Interviewer: The site on this target, a pyridoxamine-phosphate oxidase from Cyclobacteriaceae, centers on a helix arginine. The binder is a nanobody, numbered straight along its chain. What should a reader know first?
Target sequence: MLIKKEYSYDTSFQAIKHELHRGVLDKKHPFRFVVLSTIGVHGPDSRYTVLRAVDEGLHFFIYTDSRSEKVKELQAQPFAALLFYHPKKRFQVRIQVKSLIHHQNDIAQQHWKKVQGEGRKAYNSILSPGTSIEIPDEAFAWNENLEDFFFFTVLELIPSSIELLQLNALEHLRIKFTAVNDQWSGQWLAP
Starting nanobody: QVQLVESGGGLVQAGGSLRLSCAASGFTFSDSSMYWYRQAPGKEREWVAAISSDGSITRYADSVKGRFTISRDNAKNTVYLQMNSLKPEDTAVYYCNVDVYSRSKGLNEYWGQGTQVTVSA

This is the structural model for those sequences.
């Protein structure tokens, strides 16, 4: 369990915030993988992504390719959702976010320095993500200069609300935090 | 098997400093992020500081940022909390905490017994 019904709103918020930070501090933490849901042309679109950073302002950072469908979708509609699940503590965190796309700017360059070695191939593929191919081996080709970050893209995701659902037999807890004027306001909800 | 033993607590006057240590055993220390928590009388346990397994990333609760410094020595299997400019509201039992991964059990959380810090006005 992450929270108790006796917790104040601030205590519950700090517990959620801290658990989100654990997702980037520990490579084995389940919050390393997060579902990013975007507004697609044919309705909702979703995929797992890797949580790369959470800053002290609680902005979330995800790395991707500028040619990907998720980037095109966020360029058209910047609103998205993040969904985290902790299978052992049995709770989910649902976060409404607005995206800022960093591509070929100082922020993208700063984060590119953190992408090491062979990991840079993920952002230097010859074929763009989602390109139709006849056999899988056609996708295993990379640009010669892995120092280039021409397609590397950083999604900065700024939260407007954070909602926890904690499962505990008959005593599920649901709590929502909403950002208002740079302050977080909590509200218990029916599960 | 997993053991965390805190030390270095005590009585100190406001404005003073203390250094807490947490000796770890029973797991691969260099693979694990380490955390400090505290619990004041009548309050819930709260997070204080975190450090990544290689020490490259640190994080702090707002109430201690700029005053406390977390560090680790992977050769000695020890995590430290340097507490400067102590205030009476820092009075609490301080706990060392770790998540330990095993293939058979997955990720499990462990706690030390705690060390008392008392800051007098």
């Amino acid at each position: 369990m992450l929270i108790k019904k006796e917790y104040s709103y601030d205590t519950s918020f700090q517990a959620i915030k801290h658990e989100l930070h654990r997702g980037v501090l520990d490579k084995k933490h389940p919050f390393r993988f997060v579902v990013l849901s975007t507004i697609g042309v044919h309705g909702p679109d979703s995929r797992y992504t890797v949580l790369r950073a959470v800053d002290e302002g609680l902005h979330f950072f995800i790395y991707t390719d500028s040619r990907s469908e998720k980037v095109k979708e966020l360029q058209a509609q910047p609103f998205a959702a993040l969904l985290f699940y902790h299978p052992k503590k049995r709770f989910q965190v649902r976060i409404q976010v607005k995206s800022l796309i960093h591509h070929q700017n100082d922020i993208a360059q700063q984060h590119w320095k953190k992408v090491q070695g062979e990991g840079r191939k993920a952002y230097n593929s010859i074929l763009s993500p989602g390109t139709s191919i006849e056999i899988p081996d056609e996708a295993f080709a990379w640009n010669e200069n892995l120092e280039d970050f021409f397609f590397f893209t950083v999604l900065e995701l700024i939260p407007s609300s954070i909602e926890l659902l904690q499962l505990n037999a008959l005593e599920h807890l649901r709590i929502k935090f909403t950002a208002v004027n740079d302050q977080w306001s909590g509200q218990w909800l029916a599960p | 098997q997993v053991q965390l033993v805190e030390s270095g607590g005590g009585l100190v006057q406001a404005g003073g400093s203390l250094r807490l240590s947490c000796a770890a055993s029973g797991f691969t220390f260099s693979d694990s992020s380490m955390y400090w928590y505290r619990q004041a009388p009548g309050k819930e346990r709260e997070w204080v500081a975190a450090i990544s397994s290689d020490g490259s990333i640190t994080r702090y609760a707002d109430s201690v940022k700029g005053r406390f410094t977390i560090s680790r020595d992977n050769a000695k299997n020890t995590v430290y909390l340097q507490m400067n400019s102590l205030k009476p509201e820092d009075t609490a039992v301080y706990y060392c905490n770790v998540d330990v991964y095993s293939r058979s059990k997955g990720l499990n959380e462990y706690w030390g017994q705690g060390t008392q810090v008392t800051v007098s006005a």

Designer: That arginine is Arg22. In the starting model, the nanobody's Tyr35, Tyr37, Asn97, Asp99 and Glu109 all contact it. The target's Asp26 lies close by, with lysines around them: Lys17, Lys28, Lys88 and Lys89. Every structure and every binding outcome we discuss is a model's computation, not a measurement. I'll call the best design so far "the parent".

Interviewer: Is binding to the target preserved in the Ser33Lys + Asp99Glu variant?

Designer: No, it's predicted to be reduced, so the parent stays. In the parent, Ser33, in the first binding loop, hydrogen-bonds to the backbone of Leu25. Asp99, in the third loop, forms a salt bridge with Arg22 but sits near the like-charged Asp26. The variant has no trustworthy modelled placement, so its new contacts can't be read. Perhaps the longer Lys33 and Glu99 fit poorly where shorter side chains sat.

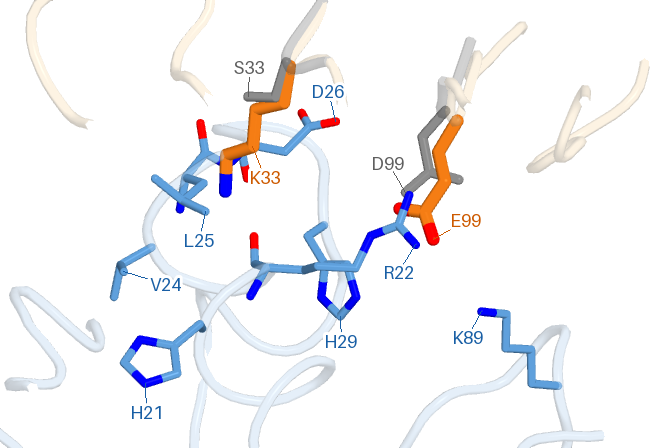
Ser33Lys + Asp99Glu laid onto the earlier design's pose, near the target's Arg22, Leu25 and Asp26, with old side chains gray, new ones orange and target residues blue. Only one of the repeated predictions is pictured each time, with dashes for its possible hydrogen bonds; the text goes by what most predictions agree on, which may be fewer bonds.

Interviewer: Is binding impaired by Ser33Leu + Tyr35His + Val98Ala?

Designer: Yes, impaired, by prediction; the parent is unchanged. Tyr35, also in the first loop, packs against His18 and Arg22, while Val98 has no steady contact with the target. Again the model can't place the variant reliably. One possible reason is that Leu33 can't make serine's side-chain hydrogen bond, but the three substitutions aren't separated.

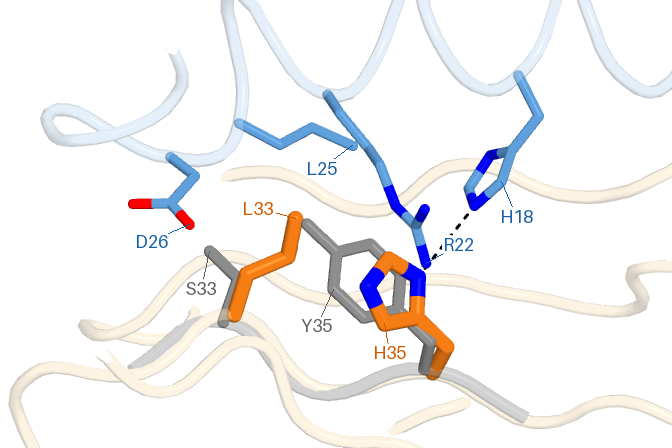
Ser33Leu and Tyr35His near the target's His18, Arg22, Leu25 and Asp26.

Interviewer: Here's a claim: the Ile57Val + Asp99Asn + Asn108Asp variant is a better binder than the parent. Agree or disagree?

Designer: Agree; it's predicted to bind far better, and it becomes the new parent. Val57, in the second loop, still packs on Leu25, as isoleucine did. Asn99 gives up the salt bridge with Arg22 and instead hydrogen-bonds to Asp26. Asp108 makes only slight contact with Lys88, where asparagine had a hydrogen bond. A likely contributor is relief of the repulsion between Asp99 and Asp26, though the gain belongs to all three together.

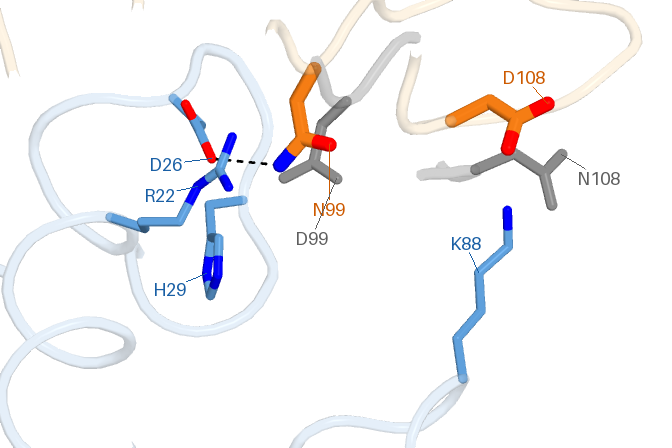
Asp99Asn and Asn108Asp near the target's Arg22, Asp26, His29 and Lys88.

Interviewer: We'd like to know whether the Asp108Asn + Glu109Asp variant should be considered a downgrade from the parent.

Designer: Yes, a predicted downgrade, and it isn't carried forward. Asn108 regains its hydrogen bond to Lys88, and Asp109 keeps the salt bridge with Arg22 that Glu109 had. On paper nothing is lost, so the contacts don't explain the result.

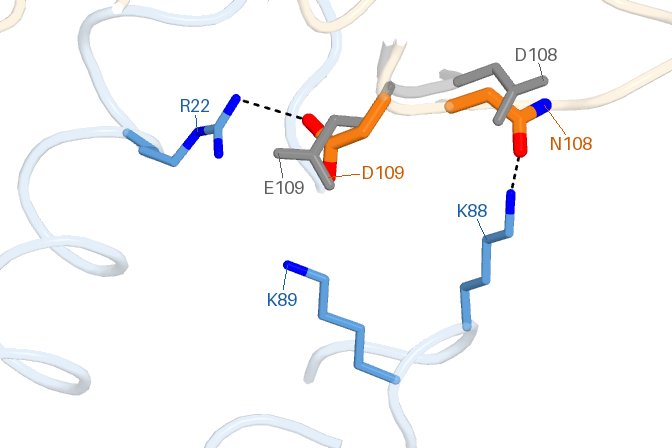
Asp108Asn and Glu109Asp near the target's Arg22, Lys88 and Lys89.

Interviewer: Is binding to the target preserved in the Ser30Arg + Tyr35Trp variant?

Designer: No, predicted binding is reduced, and the parent stands. Its Tyr35 packs on His18, Arg22, Leu25 and Asp26 and hydrogen-bonds to Asp26. Trp35 keeps the first three but loses Asp26. Ser33 picks up Asp26 instead, while the framework residue Glu44 loses its salt bridge with Lys4. Arg30 only grazes Lys27, and bringing two positive charges together may add a cost.

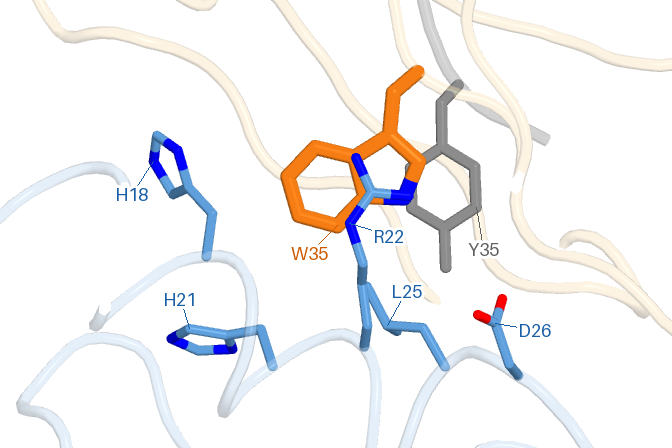
Tyr35Trp near the target's His18, His21, Arg22, Leu25 and Asp26.

Interviewer: Is binding impaired by Tyr35Trp + Asp108Asn + Glu109Asp?

Designer: Yes, badly impaired, by prediction; we keep the parent. Trp35 packs on His18, His21, Arg22 and Leu25 but again loses Asp26. Asn108 still makes only slight contact with Lys88. Asp109 now pairs with Lys89 rather than Arg22, so the loss of that central charge pairing may be part of the damage.

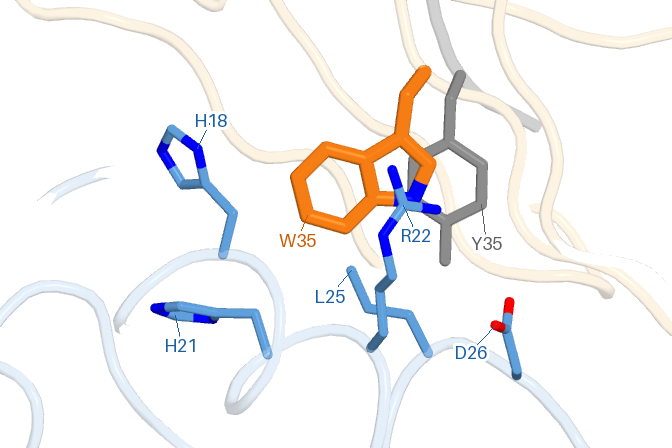
Tyr35Trp, from the variant with Asp108Asn + Glu109Asp, near the target's His18, His21, Arg22 and Leu25.

Interviewer: Next claim: the Tyr35Trp + Asn99Ser + Glu109Asp variant is a better binder than the parent. Agree or disagree?

Designer: Disagree; it's predicted to bind far worse, and the parent holds. Ser99 swaps asparagine's contacts with Asp26 for a hydrogen bond to Arg22. Asp109 again pairs with Lys89 instead of Arg22, and Leu107 loses its backbone hydrogen bond to Lys88. An uncharged serine probably can't replace the lost salt bridge to Arg22, but no single substitution can be blamed.

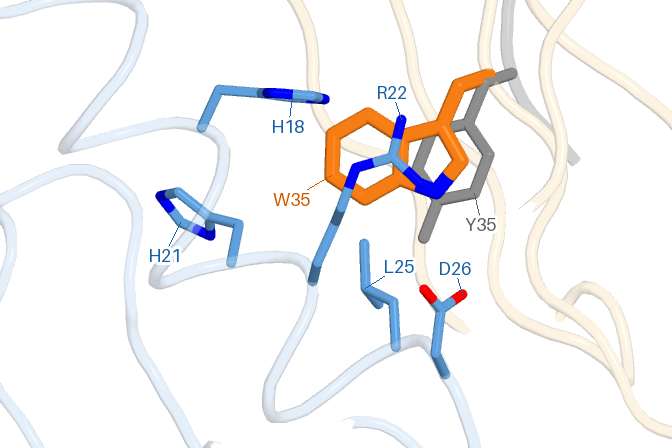
Tyr35Trp, from the variant with Asn99Ser + Glu109Asp, near the target's His18, His21, Arg22 and Leu25.

Interviewer: Should the Tyr35Trp + Asn97Gly variant be considered a downgrade from the parent?

Designer: No, it's a predicted upgrade, and it becomes the new parent. Trp35 packs on His18 and Arg22, and Ser33 takes up a hydrogen bond to Asp26. Gly97, in the third loop, has no side chain, so Asn97's hydrogen bond to Arg22 disappears. Removing that side chain may make room for the bulky tryptophan. The pair was only tested together, so neither earns the credit alone.

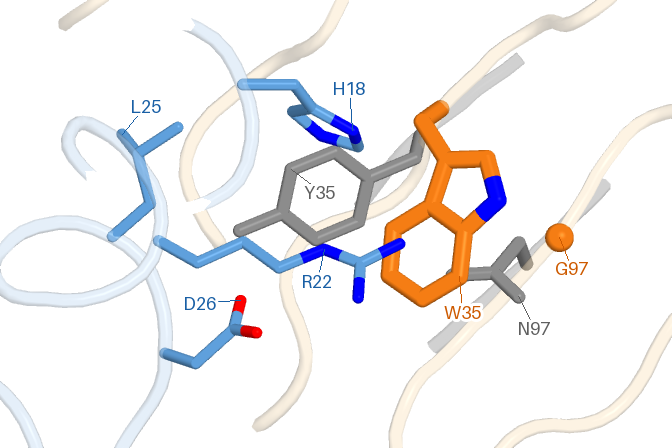
Tyr35Trp and Asn97Gly near the target's His18, Arg22, Leu25 and Asp26.

Interviewer: Is binding to the target preserved in the Ser33Asn + Leu107Arg variant?

Designer: No, predicted binding is greatly reduced; the parent remains. Its Ser33 packs on Leu25 and hydrogen-bonds to Asp26. Leu107, late in the third loop, packs on His29, and its backbone hydrogen-bonds to Lys88. The variant's modelled position is too uncertain to read. Arg107 would bring a positive charge toward Lys88, which is a plausible source of trouble.

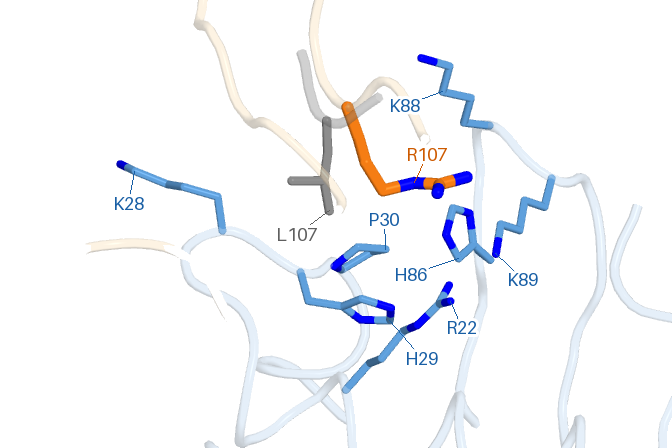
Leu107Arg laid onto the earlier design's pose, near the target's Lys28, His29, Lys88 and Lys89.

Interviewer: Is binding impaired by Asn99Ser?

Designer: Not at all; it's predicted to be enhanced, and Ser99 joins the parent. Asn99 hydrogen-bonds to Asp26 alone, whereas Ser99 reaches both Asp26 and Arg22. A small, neutral hydroxyl seems to suit a spot between an acid and a base. This is a single substitution, so the credit is its own.

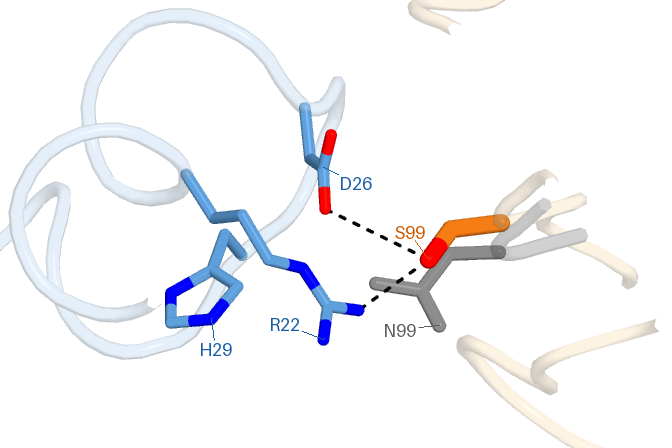
Asn99Ser near the target's Arg22, Asp26 and His29.

Interviewer: Claim: the Ser33His + Lys105Asp variant is a better binder than the parent. Agree or disagree?

Designer: Disagree; it's predicted to bind far worse, so the parent stays. Ser33 has its contacts with Leu25 and Asp26 to lose, while Lys105 has only a faint touch on Lys88. The model finds no dependable placement for the variant. Histidine is much larger than serine and may not fit, though the two changes weren't separated.

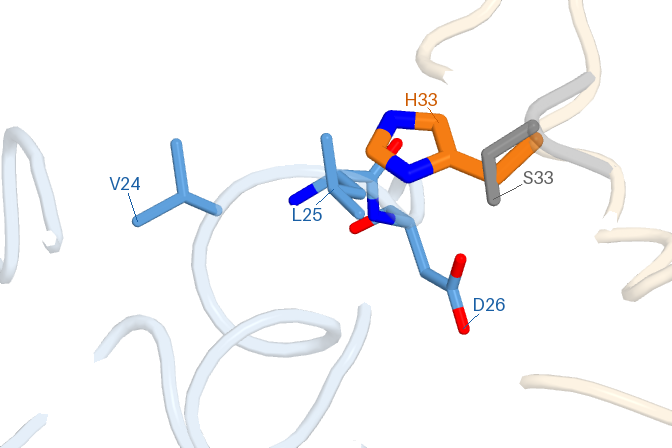
Ser33His laid onto the earlier design's pose, near the target's Val24, Leu25 and Asp26.

Interviewer: Should the Asp108Tyr variant be considered a downgrade from the parent?

Designer: No, it's essentially a lateral move by prediction, and the parent keeps Asp108. That aspartate now forms a salt bridge with Lys88, while Tyr108 only brushes the lysine. The salt bridge therefore seems to contribute little overall, or tyrosine makes up for it in a way the contacts don't show.

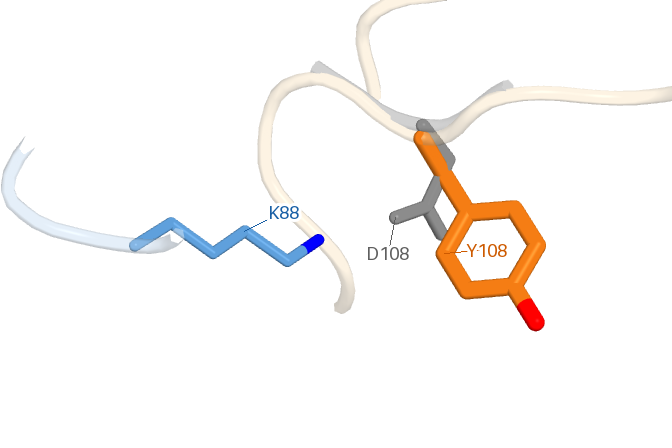
Asp108Tyr near the target's Lys88.

Interviewer: Is binding to the target preserved in the Ser52Arg + Thr58Ile + Glu109Pro variant?

Designer: No, it's predicted to be far weaker, and the parent is kept. Ser52 and Thr58, in and beside the second loop, touch Leu25 and Glu56 only lightly. Glu109 does much more, with salt bridges to both Arg22 and Lys89. The variant can't be placed with confidence, but proline has no charge to pair with either residue, a likely part of the loss.

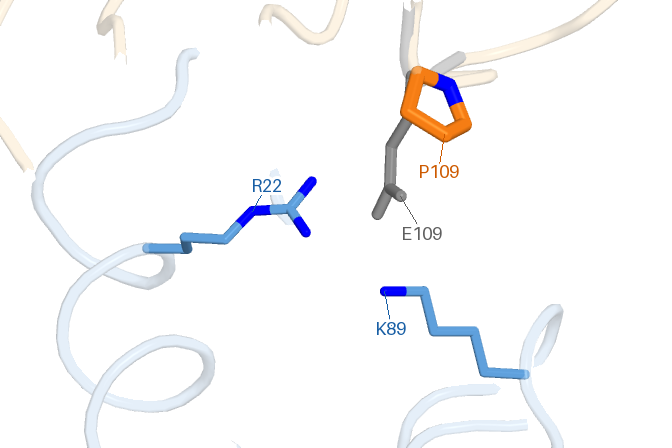
Glu109Pro laid onto the earlier design's pose, near the target's Arg22 and Lys89.

Interviewer: Is binding impaired by Ser52Asp + Leu107His + Glu109Trp?

Designer: Yes, severely, by prediction; the parent is unchanged. Trp109 still packs on Arg22, but both of Glu109's salt bridges are gone. His107 loses leucine's packing on His29 and the backbone hydrogen bond to Lys88. Asp52 touches Leu25 as lightly as serine did. Stacking on Arg22 probably doesn't make up for the missing negative charge, though the losses at 107 are mixed in.

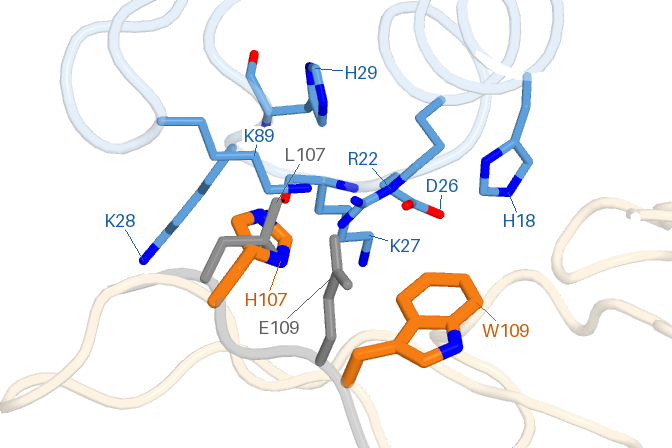
Leu107His and Glu109Trp near the target's Arg22, His29 and Lys89.

Interviewer: Claim: the Ser99Asp + Glu109Asp variant is a better binder than the parent. Agree or disagree?

Designer: Disagree; it's predicted to bind worse and is set aside. Asp99 gains a salt bridge with Arg22 but sits near the like-charged Asp26 again. Asp109 keeps both of glutamate's salt bridges. Repulsion between Asp99 and Asp26 is the likelier problem, although the shorter acid at 109 may also matter.

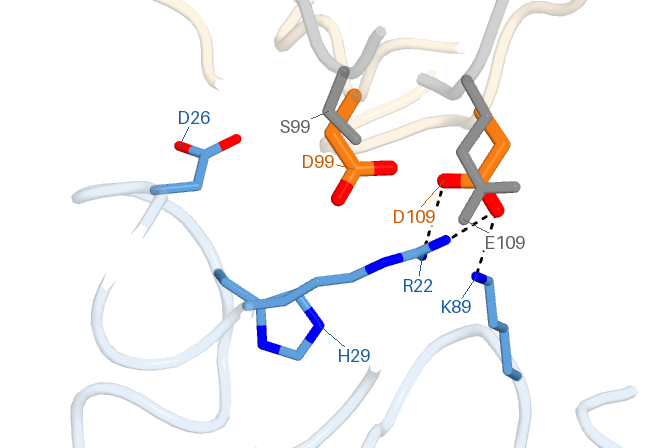
Ser99Asp and Glu109Asp near the target's Arg22, Asp26, His29 and Lys89.

Interviewer: Should the Ser99Met variant be considered a downgrade from the parent?

Designer: Yes, a large one by prediction, and the parent keeps Ser99. Met99 packs on His29 but loses the hydrogen bonds to Arg22 and Asp26. A greasy side chain can't satisfy those charged neighbors, which probably explains the drop. As a single substitution, it isolates the effect.

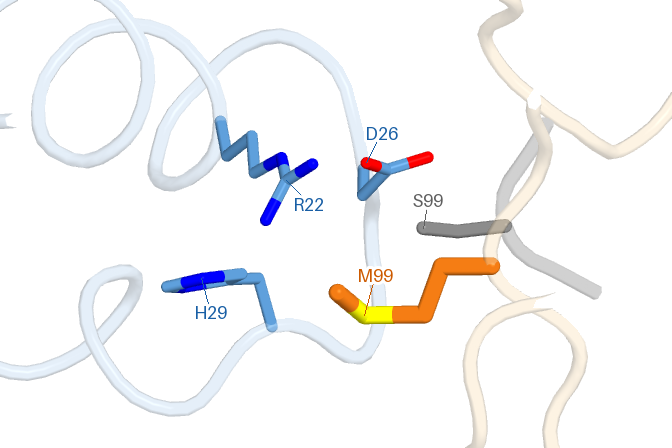
Ser99Met near the target's Arg22, Asp26 and His29.

Interviewer: So which design ends up best overall?

Designer: The one set by Asn99Ser. Against the start it carries Tyr35Trp, Ile57Val, Asn97Gly, Asp99Ser and Asn108Asp, and it's predicted to bind far better.
Final nanobody: QVQLVESGGGLVQAGGSLRLSCAASGFTFSDSSMWWYRQAPGKEREWVAAISSDGSVTRYADSVKGRFTISRDNAKNTVYLQMNSLKPEDTAVYYCGVSVYSRSKGLDEYWGQGTQVTVSA

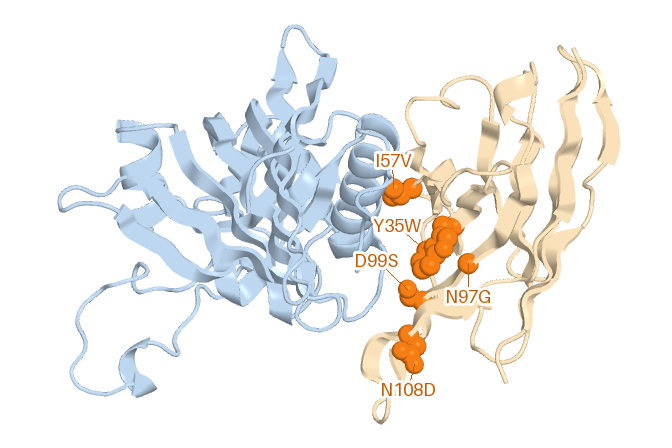
The whole final complex, with the target in pale blue, the nanobody in pale orange and the side chains that differ from the start as orange spheres.

Interviewer: What does this target want from a binder?

Designer: The predictions favor a small, neutral, polar residue at 99, between Arg22 and Asp26. Serine beats asparagine and methionine there in direct comparisons, and acids at 99 fare poorly in combinations. They also favor glutamate at 109, facing Arg22 and Lys89: aspartate, proline and tryptophan all appear only in losing variants, though never alone.

At 35, a broad aromatic suits His18 and Arg22, but tryptophan gains only alongside Gly97. Ser33 and Leu107 look worth keeping, since every variant that changes them loses, always with other substitutions present. Val57 keeps the packing on Leu25, and position 108 tolerates either aspartate or tyrosine. In the framework, Glu44 and Asp62 pair with Lys4 and Lys17, but neither was tested.

What to avoid is a greasy side chain at 99, an acid crowding Asp26 and, more tentatively, added positive charge near the target's lysines.